# Reviewing a minibinder against a Sphingobium EthD domain-containing protein

Target, an EthD domain-containing protein from Sphingobium: MFKIMTLMKRKSGTSMQQLIDYYENTHSALGLKVWKEIGKAPKRYVRRYFRPMTFGTEQEDMGEAPEMPFDVAMELWFDSREDCEEFFRLGSAPPNGDLFAEDERRFLERDRSLMVVLEEHETDLSA

Starting binder, 63 residues: NKEEERIAYYRRRVIVFISLQKEDGLITEEELKELIKKMKKLKTSKEVWKYYEEIYEEIKKRR

Co-folded model of the target and the binder:
């Protein structure tokens, strides 16, 4: 599997619940619609919303939660790097890219996104 | 401004694609930097998208 993750920060002045509501009900639906049109979809599409704990720190500052640089990690899984590349090429082509560009501004902070390729190492615990 | 947002979006698509090619070893760090430099001179979202497609086709030829 070829796995990518995009880390994103919610738009200034919005709550975590507003982020979840918009991403789950509007933005992901736009994605699914585009993916049907282009005939290409990821093998897995996951949104992981961060719930910062006020602690796990040995610091005795009980008055503040840590400032989070990101609020959500979105994962896409593909059979191969080439499938991923073609998926983004087809899905980003105008006018679809224009729709994504506009929709991202409704709920995400500009220039606060980071995309990574995941190198995953797993311990088999089944035995 | 919608055009500025479209330019930013398509630039991000270019950057992700060419970064994957550098990690794959198909282009060098110097080639990556030059491609970004050329991208930043483009003034419209249509120009950035056309540039993306040109790079995509060039990479396919190398494979």
């Amino acid at each position: 599997m070829f796995k990518i993750m995009t880390l994103m920060k919610r738009k200034s002045g919005t709550s975590m619940q507003q982020l979840i509501d918009y991403y789950e009900n509007t933005h992901s639906a736009l994605g699914l619609k585009v993916w049907k049109e282009i005939g290409k979809a990821p093998k897995r599409y996951v949104r992981r919303y961060f719930r910062p704990m006020t602690f796990g720190t040995e610091q005795e500052d009980m008055g503040e939660a840590p400032e989070m640089p990101f609020d959500v990690a979105m994962e896409l899984w593909f059979d191969s790097r080439e499938d991923c590349e073609e998926f983004f090429r087809l899905g980003s082509a105008p006018p679809n890219g224009d729709l994504f560009a506009e929709d991202e501004r409704r709920f995400l902070e500009r220039d606060r996104s980071l995309m990574v390729v995941l190198e995953e190492h797993e311990t088999d615990l089944s035995a | 401004n919608k055009e500025e947002e479209r330019i930013a979006y398509y630039r991000r698509r270019v950057i992700v694609f060419i970064s994957l090619q550098k990690e794959d070893g198909l282009i060098t760090e110097e080639e990556l930097k030059e491609l970004i430099k050329k991208m930043k001179k483009l003034k419209t979202s249509k120009e950035v998208w056309k540039y993306y497609e040109e790079i995509y086709e060039e990479i396919k030829k190398r494979r």

The site is largely helical. Target Arg81, Glu85, Glu86 and Arg89 form one charged patch, and Asp98, Glu104, Arg105 and Arg110 another, with uncharged surface from Phe88, Ser92, Pro94, Gly97, Phe100, Ala101 and Met115. The binder lays its first helix along this site, while its third helix meets the target between Glu85 and Pro94. All structures and outcomes here are model predictions, untested by experiment.

Each design is made from, and compared with, the incumbent, meaning the best design so far.

## 1. Leu20His

With Leu20His, predicted affinity is much lower. Leu20, in the binder's first helix, has a backbone hydrogen bond with target Arg81. The variant cannot be placed reliably on the target, so its contacts are unknown, but a polar ring may be a poor substitute for a hydrophobic side chain here.

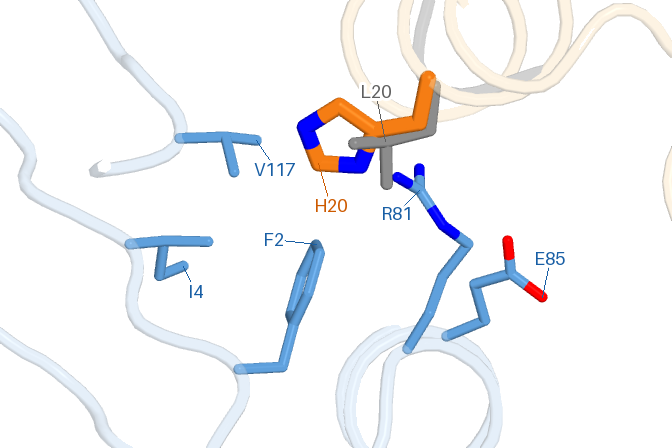
Leu20His overlaid on the incumbent's pose, with the old side chain gray, the new one orange, and target Phe2, Ile4, Arg81, Glu85 and Val117 blue. Here and below, any dashes link polar atoms that lie close in one sampled model; the text follows the consensus of the predictions, so the two can differ.

## 2. Tyr10Trp

Tyr10Trp is expected to reduce affinity sharply. In the first helix, Tyr10 rests against target Pro94 and Gly97 and hydrogen-bonds to both the backbone and side chain of Asp98. No dependable binding mode emerges with tryptophan, which is bulkier and lacks the hydroxyl, so an aromatic ring alone seems insufficient.

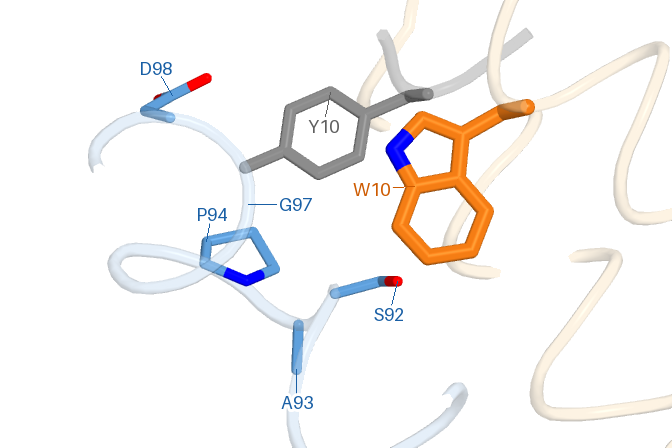
Tyr10Trp beside target Ser92, Ala93, Pro94, Gly97 and Asp98.

## 3. Phe17Ile

The Phe17Ile design is expected to be a far weaker binder. Isoleucine keeps this first-helix position against target Glu85 and adds Phe88. Although new contacts form elsewhere too, binder Tyr9 loses its hold on target Ser92, and binder Arg6 its packing against target Asp98. The shorter, branched side chain may change how the helix sits.

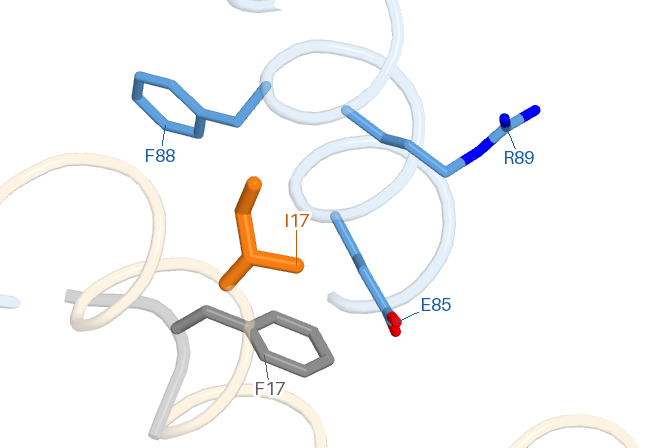
Phe17Ile with target Glu85, Phe88 and Arg89.

## 4. Tyr10Arg

Tyr10Arg lowers predicted affinity. Arginine forms a salt bridge with target Asp98 but gives up the ring's fit against Pro94 and Gly97. Binder Arg6 loses its own bridge to that aspartate, and binder Tyr9 separates from target Ser92. The new charge pair appears merely to displace an existing one.

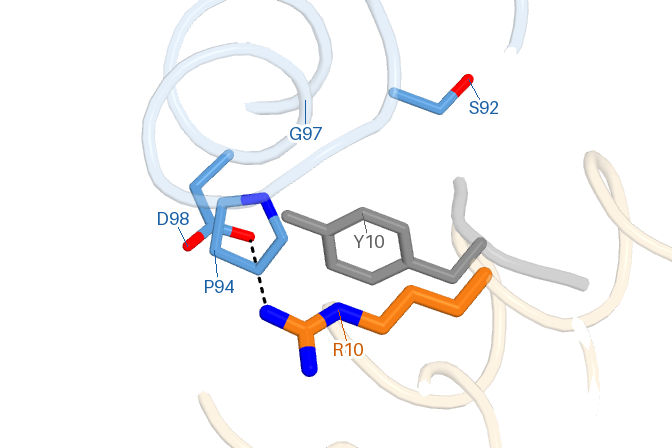
Tyr10Arg near target Ser92, Pro94, Gly97 and Asp98.

## 5. Tyr56Leu

Predicted affinity is lower with Tyr56Leu. From the third helix, Tyr56 lies against target Glu85 and Arg89 and hydrogen-bonds to the backbone and side chain of Glu86. Leucine, with no hydroxyl, retains only Arg89. First-helix contacts with target Arg81 and Glu85 also drop away, and binder Arg63 approaches the like charge of target Arg81.

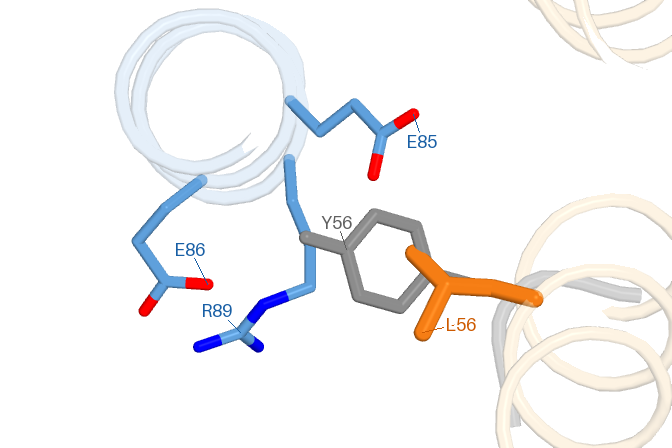
Tyr56Leu facing target Glu85, Glu86 and Arg89.

## 6. Arg6Asn + Arg13Asn + Tyr52His

Arg6Asn + Arg13Asn + Tyr52His is expected to reduce affinity greatly. Position 6 trades its salt bridge with target Asp98 for contact with Ala101 and a hydrogen bond to Arg105. Asn13 only grazes target Phe88 and Ser92, where arginine rested, and His52 in the third helix scarcely reaches target Arg89. Shorter side chains may loosen the interface, but no single swap can be blamed.

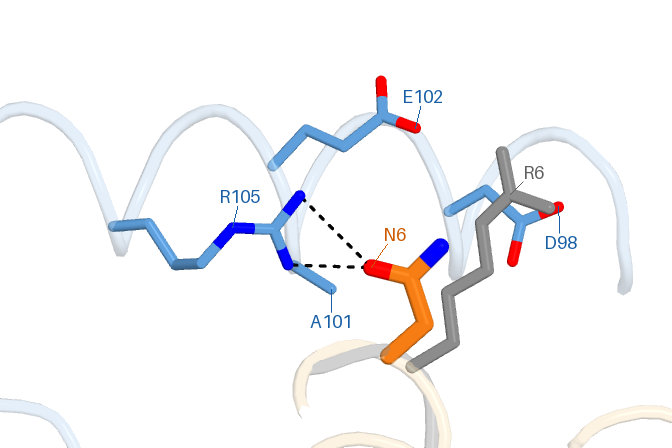
Arg6Asn with target Asp98, Ala101, Glu102 and Arg105.

## 7. Tyr52Glu

Tyr52Glu gives much lower predicted affinity. Binder Tyr52 leans on target Arg89, so a glutamate might seem a natural partner, yet the variant has no trustworthy placement. Losing the ring, or adding negative charge near target Glu85, could be responsible.

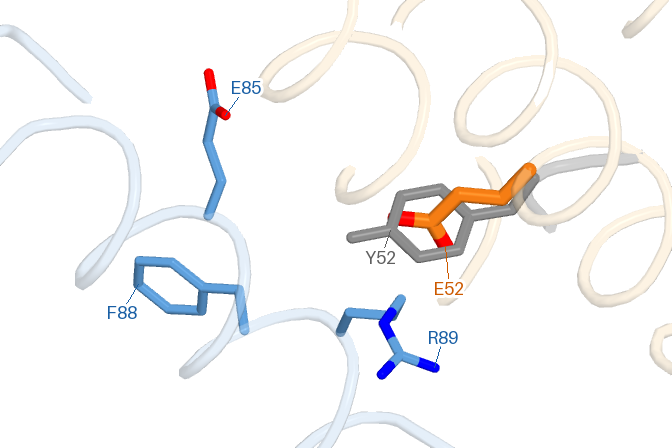
Tyr52Glu overlaid on the incumbent's pose, with target Glu85, Phe88 and Arg89.

## 8. Arg6Glu

The Arg6Glu design is expected to be a weaker binder. The salt bridge with target Asp98 becomes a close pairing of negative charges, which probably repel. Further along the first helix, Tyr9 loses packing against target Ser92 and Glu104, and binder Arg12 loses its bridge to that glutamate.

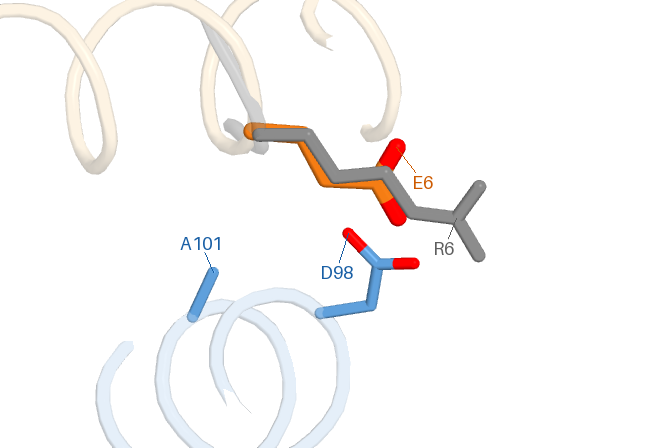
Arg6Glu beside target Asp98 and Ala101.

## 9. Tyr56Lys

Predicted affinity is far lower with Tyr56Lys. Lysine could in principle pair with target Glu85 or Glu86, but no reliable complex is modelled. Complementary charge apparently cannot replace tyrosine's packing and hydrogen bonds, perhaps partly because target Arg89 is also close.

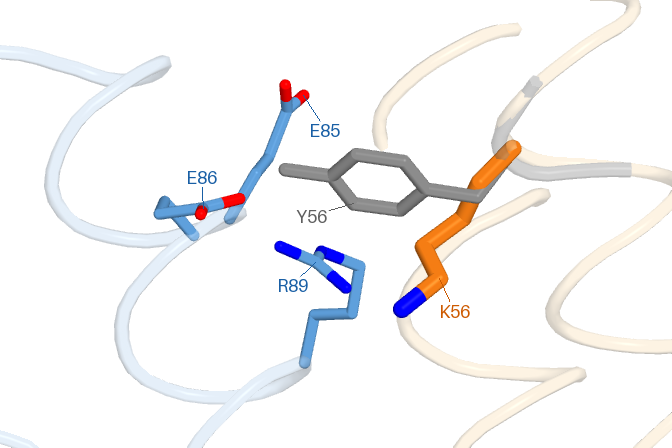
Tyr56Lys overlaid on the incumbent's pose, with target Glu85, Glu86 and Arg89.

## 10. Leu20Phe

Leu20Phe leaves predicted affinity about the same. The backbone hydrogen bond with target Arg81 gives way to ring contacts with Phe2, Cys84, Glu85 and Val117. Set beside Leu20His, this suggests room for a ring, provided it is hydrophobic. The starting design remains the incumbent.

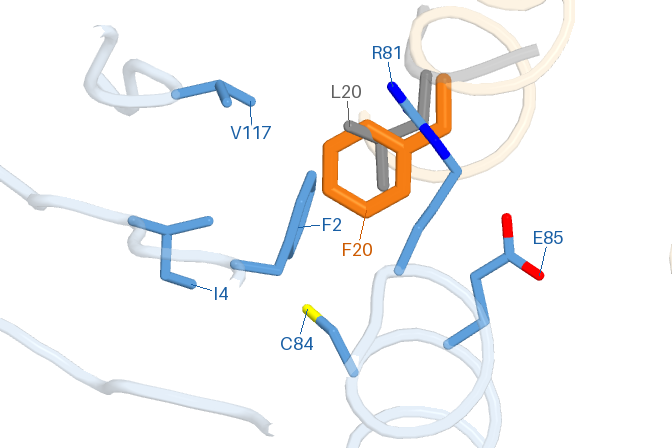
Leu20Phe among target Phe2, Ile4, Arg81, Cys84, Glu85 and Val117.

## 11. Arg13Gln

With Arg13Gln, predicted affinity is higher. Arginine, midway along the first helix, lies against target Phe88 and Ser92 without a salt bridge to the target. Glutamine gives up Phe88 but stays against Ser92 and hydrogen-bonds to it. A neutral amide with enough reach plausibly suits this uncharged spot. This design becomes the incumbent.

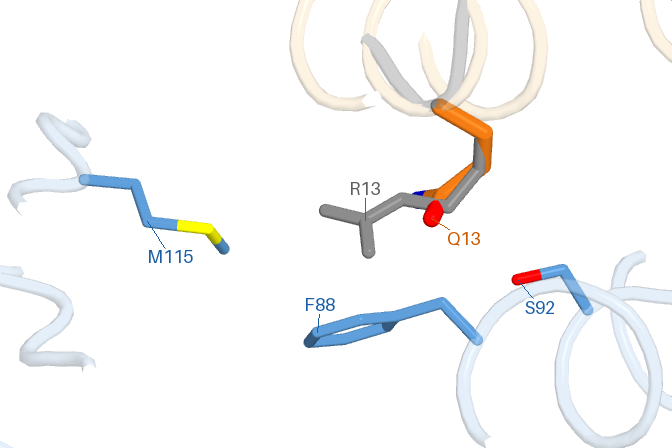
Arg13Gln with target Phe88, Ser92 and Met115.

## 12. Tyr9Trp + Tyr10Lys + Glu23Leu

Tyr9Trp + Tyr10Lys + Glu23Leu is expected to reduce affinity. Trp9 keeps most of tyrosine's packing but hydrogen-bonds to target Glu104 instead of Ser92. Lys10 bridges to target Asp98 and bonds to the Ser92 backbone, abandoning Pro94 and Gly97. Position 23, previously without a lasting contact, just brushes target Val117, and binder Gln13 loses its hydrogen bond. Design 4 makes the missing Tyr10 ring a suspect, though it is not isolated here.

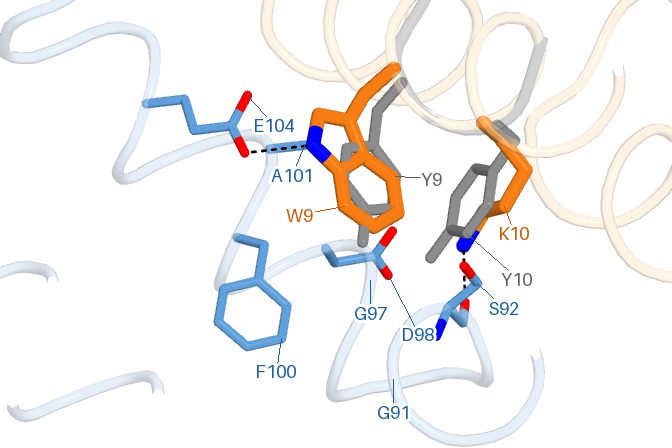
Tyr9Trp + Tyr10Lys with target Ser92, Gly97, Asp98, Phe100, Ala101 and Glu104.

## 13. Tyr56Leu

Tyr56Leu, now alongside Gln13, again lowers predicted affinity. Leucine keeps target Arg89 but loses Glu85 and the hydrogen bonds to Glu86. This time the rest of the interface holds, suggesting that tyrosine's own contacts matter.

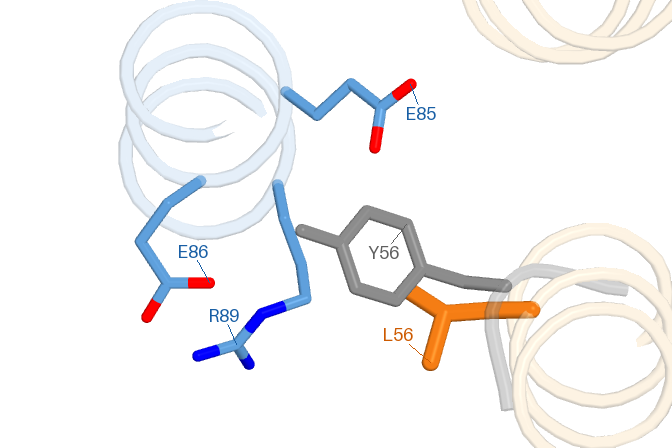
Tyr56Leu next to target Glu85, Glu86 and Arg89.

## 14. Arg6Lys + Gln13Arg + Tyr56Phe

The Arg6Lys + Gln13Arg + Tyr56Phe design is expected to be a weaker binder. Lys6 preserves the bridge to target Asp98. Arg13 regains target Phe88 but forfeits the hydrogen bond to Ser92, while Phe56 keeps the ring contacts without bonding to target Glu86. Undoing design 11 could explain the result alone, so the value of the Tyr56 hydroxyl remains uncertain.

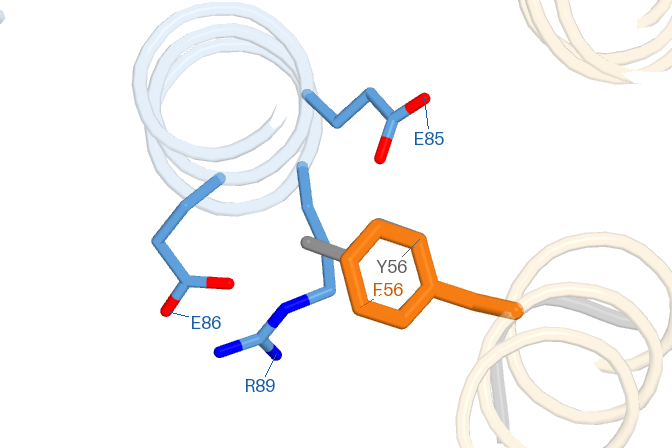
Tyr56Phe with target Glu85, Glu86 and Arg89.

## 15. Tyr10Gly + Glu23Gln + Tyr56Lys

For Tyr10Gly + Glu23Gln + Tyr56Lys, predicted affinity is much lower. The tyrosines that bond to target Asp98 and Glu86 both go, whereas binder Glu23 has no stable contact to lose. The bound arrangement is uncertain. Tyr56Lys is already very costly alone, and glycine may also destabilize the first helix.

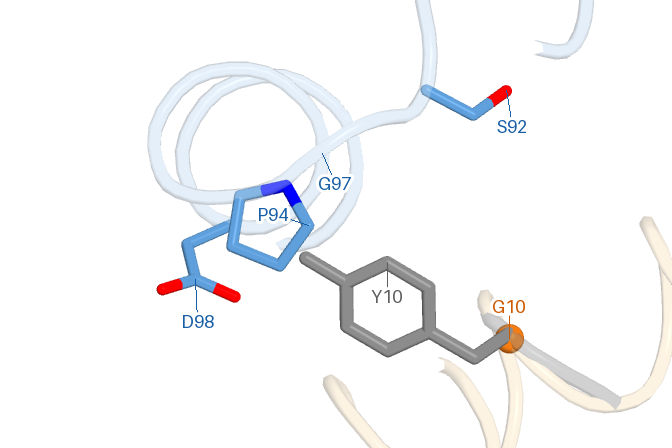
Tyr10Gly overlaid on the incumbent's pose, with target Ser92, Pro94, Gly97 and Asp98.

## 16. Arg6Phe

Predicted affinity is essentially unchanged by Arg6Phe. The ring cannot form a salt bridge with target Asp98, but it stays against that residue and extends over Ala101 and Glu102. Broader packing may offset the lost charge pair. The incumbent keeps Arg6.

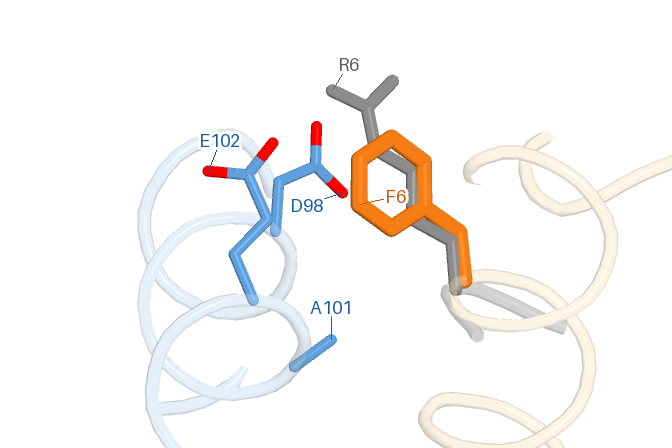
Arg6Phe beside target Asp98, Ala101 and Glu102.

## 17. Gln21Pro

Gln21Pro is expected to reduce affinity severely. Binder Gln21 hydrogen-bonds to target Glu85, whereas proline makes no persistent contact. Lacking a backbone amide hydrogen, proline probably distorts the first helix too. That would fit the distant losses, between binder Tyr9 and target Ser92 and between binder Tyr56 and the target Glu86 backbone.

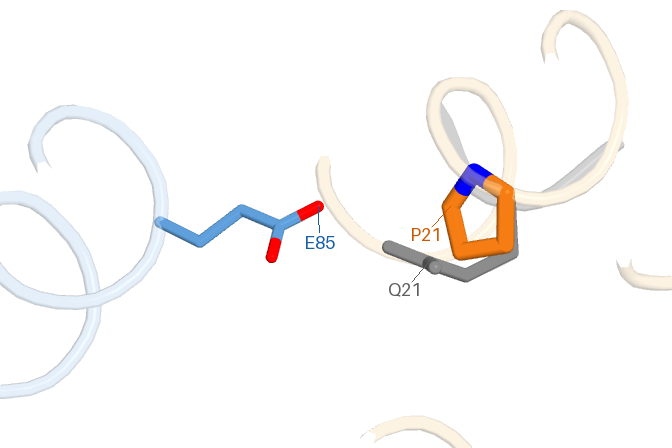
Gln21Pro opposite target Glu85.

## 18. Glu5Asp + Val16Asn + Asp24Ala

Glu5Asp + Val16Asn + Asp24Ala is expected to enhance affinity. All three sit in the first helix. Asp5 still touches target Arg105 and bridges to Arg110, but loses the bridge to Arg105. Asn16 meets target Met115 as valine does, and Ala24 stays against target Arg81 without the former salt bridge. These contacts do not explain the gain. All three swaps pass into the new incumbent.

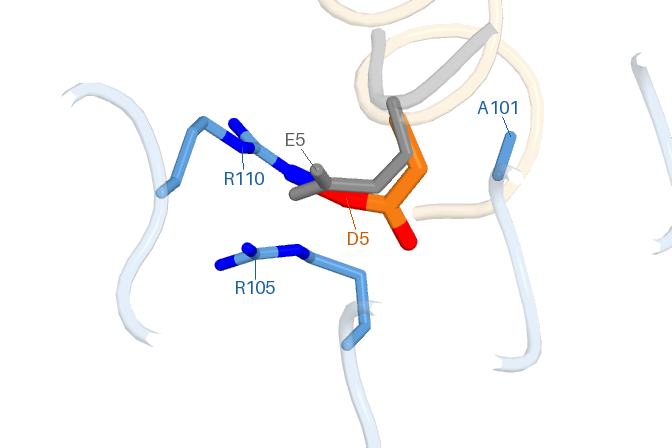
Glu5Asp with target Ala101, Arg105 and Arg110.

## 19. Asp5Glu

Asp5Glu makes little difference to predicted affinity. The longer side chain lies against target Arg105 and Arg110 and bridges to both, yet either acid seems to serve. This reversal suggests that the preceding gain comes from Val16Asn, Asp24Ala or both. The incumbent keeps Asp5.

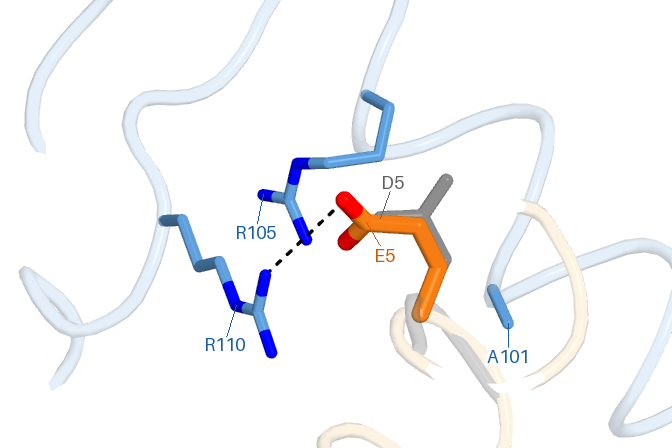
Asp5Glu with target Ala101, Arg105 and Arg110.

## The resulting binder

The best design overall is design 18: NKEEDRIAYYRRQVINFISLQKEAGLITEEELKELIKKMKKLKTSKEVWKYYEEIYEEIKKRR

It carries Glu5Asp + Arg13Gln + Val16Asn + Asp24Ala, has a confidently modelled interface, and is expected to be a stronger binder than the start. Its Glu23 forms a salt bridge with target Arg81, the former partner of binder Asp24.

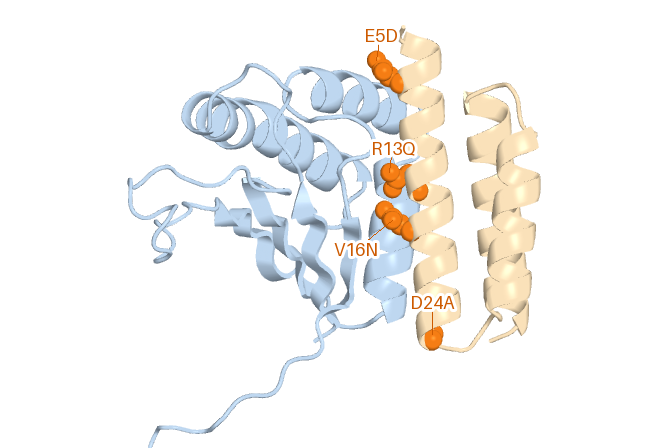
The final complex, with the target pale blue, the binder pale orange and side chains that differ from the start as orange spheres.

## What this target wants

The predictions favor aromatic anchors on both contacting helices: Tyr10 against target Pro94, Gly97 and Asp98, Phe17 against target Glu85, Tyr52 against target Arg89, and Tyr56 across target Glu85, Glu86 and Arg89. Binder Tyr9 and Trp49 also make broad contacts around target Ser92, although the former is never swapped alone and the latter never at all.

Around these anchors, the predictions favor glutamine at binder position 13, bonding to target Ser92, and hydrophobic leucine or phenylalanine at 20. Position 5 accepts either acid, and position 6 arginine or phenylalanine. Asn16 and Ala24 are best kept together, since their effects have not been separated.

The predictions argue against an acid at binder position 6, histidine at 20, proline at 21, and replacing the rings at 10, 17, 52 or 56 with the charged or aliphatic side chains tried there. Even tryptophan is disfavored at 10. Despite this site's many charges, preserving a well-fitted ring is favored over trading it for a possible salt bridge.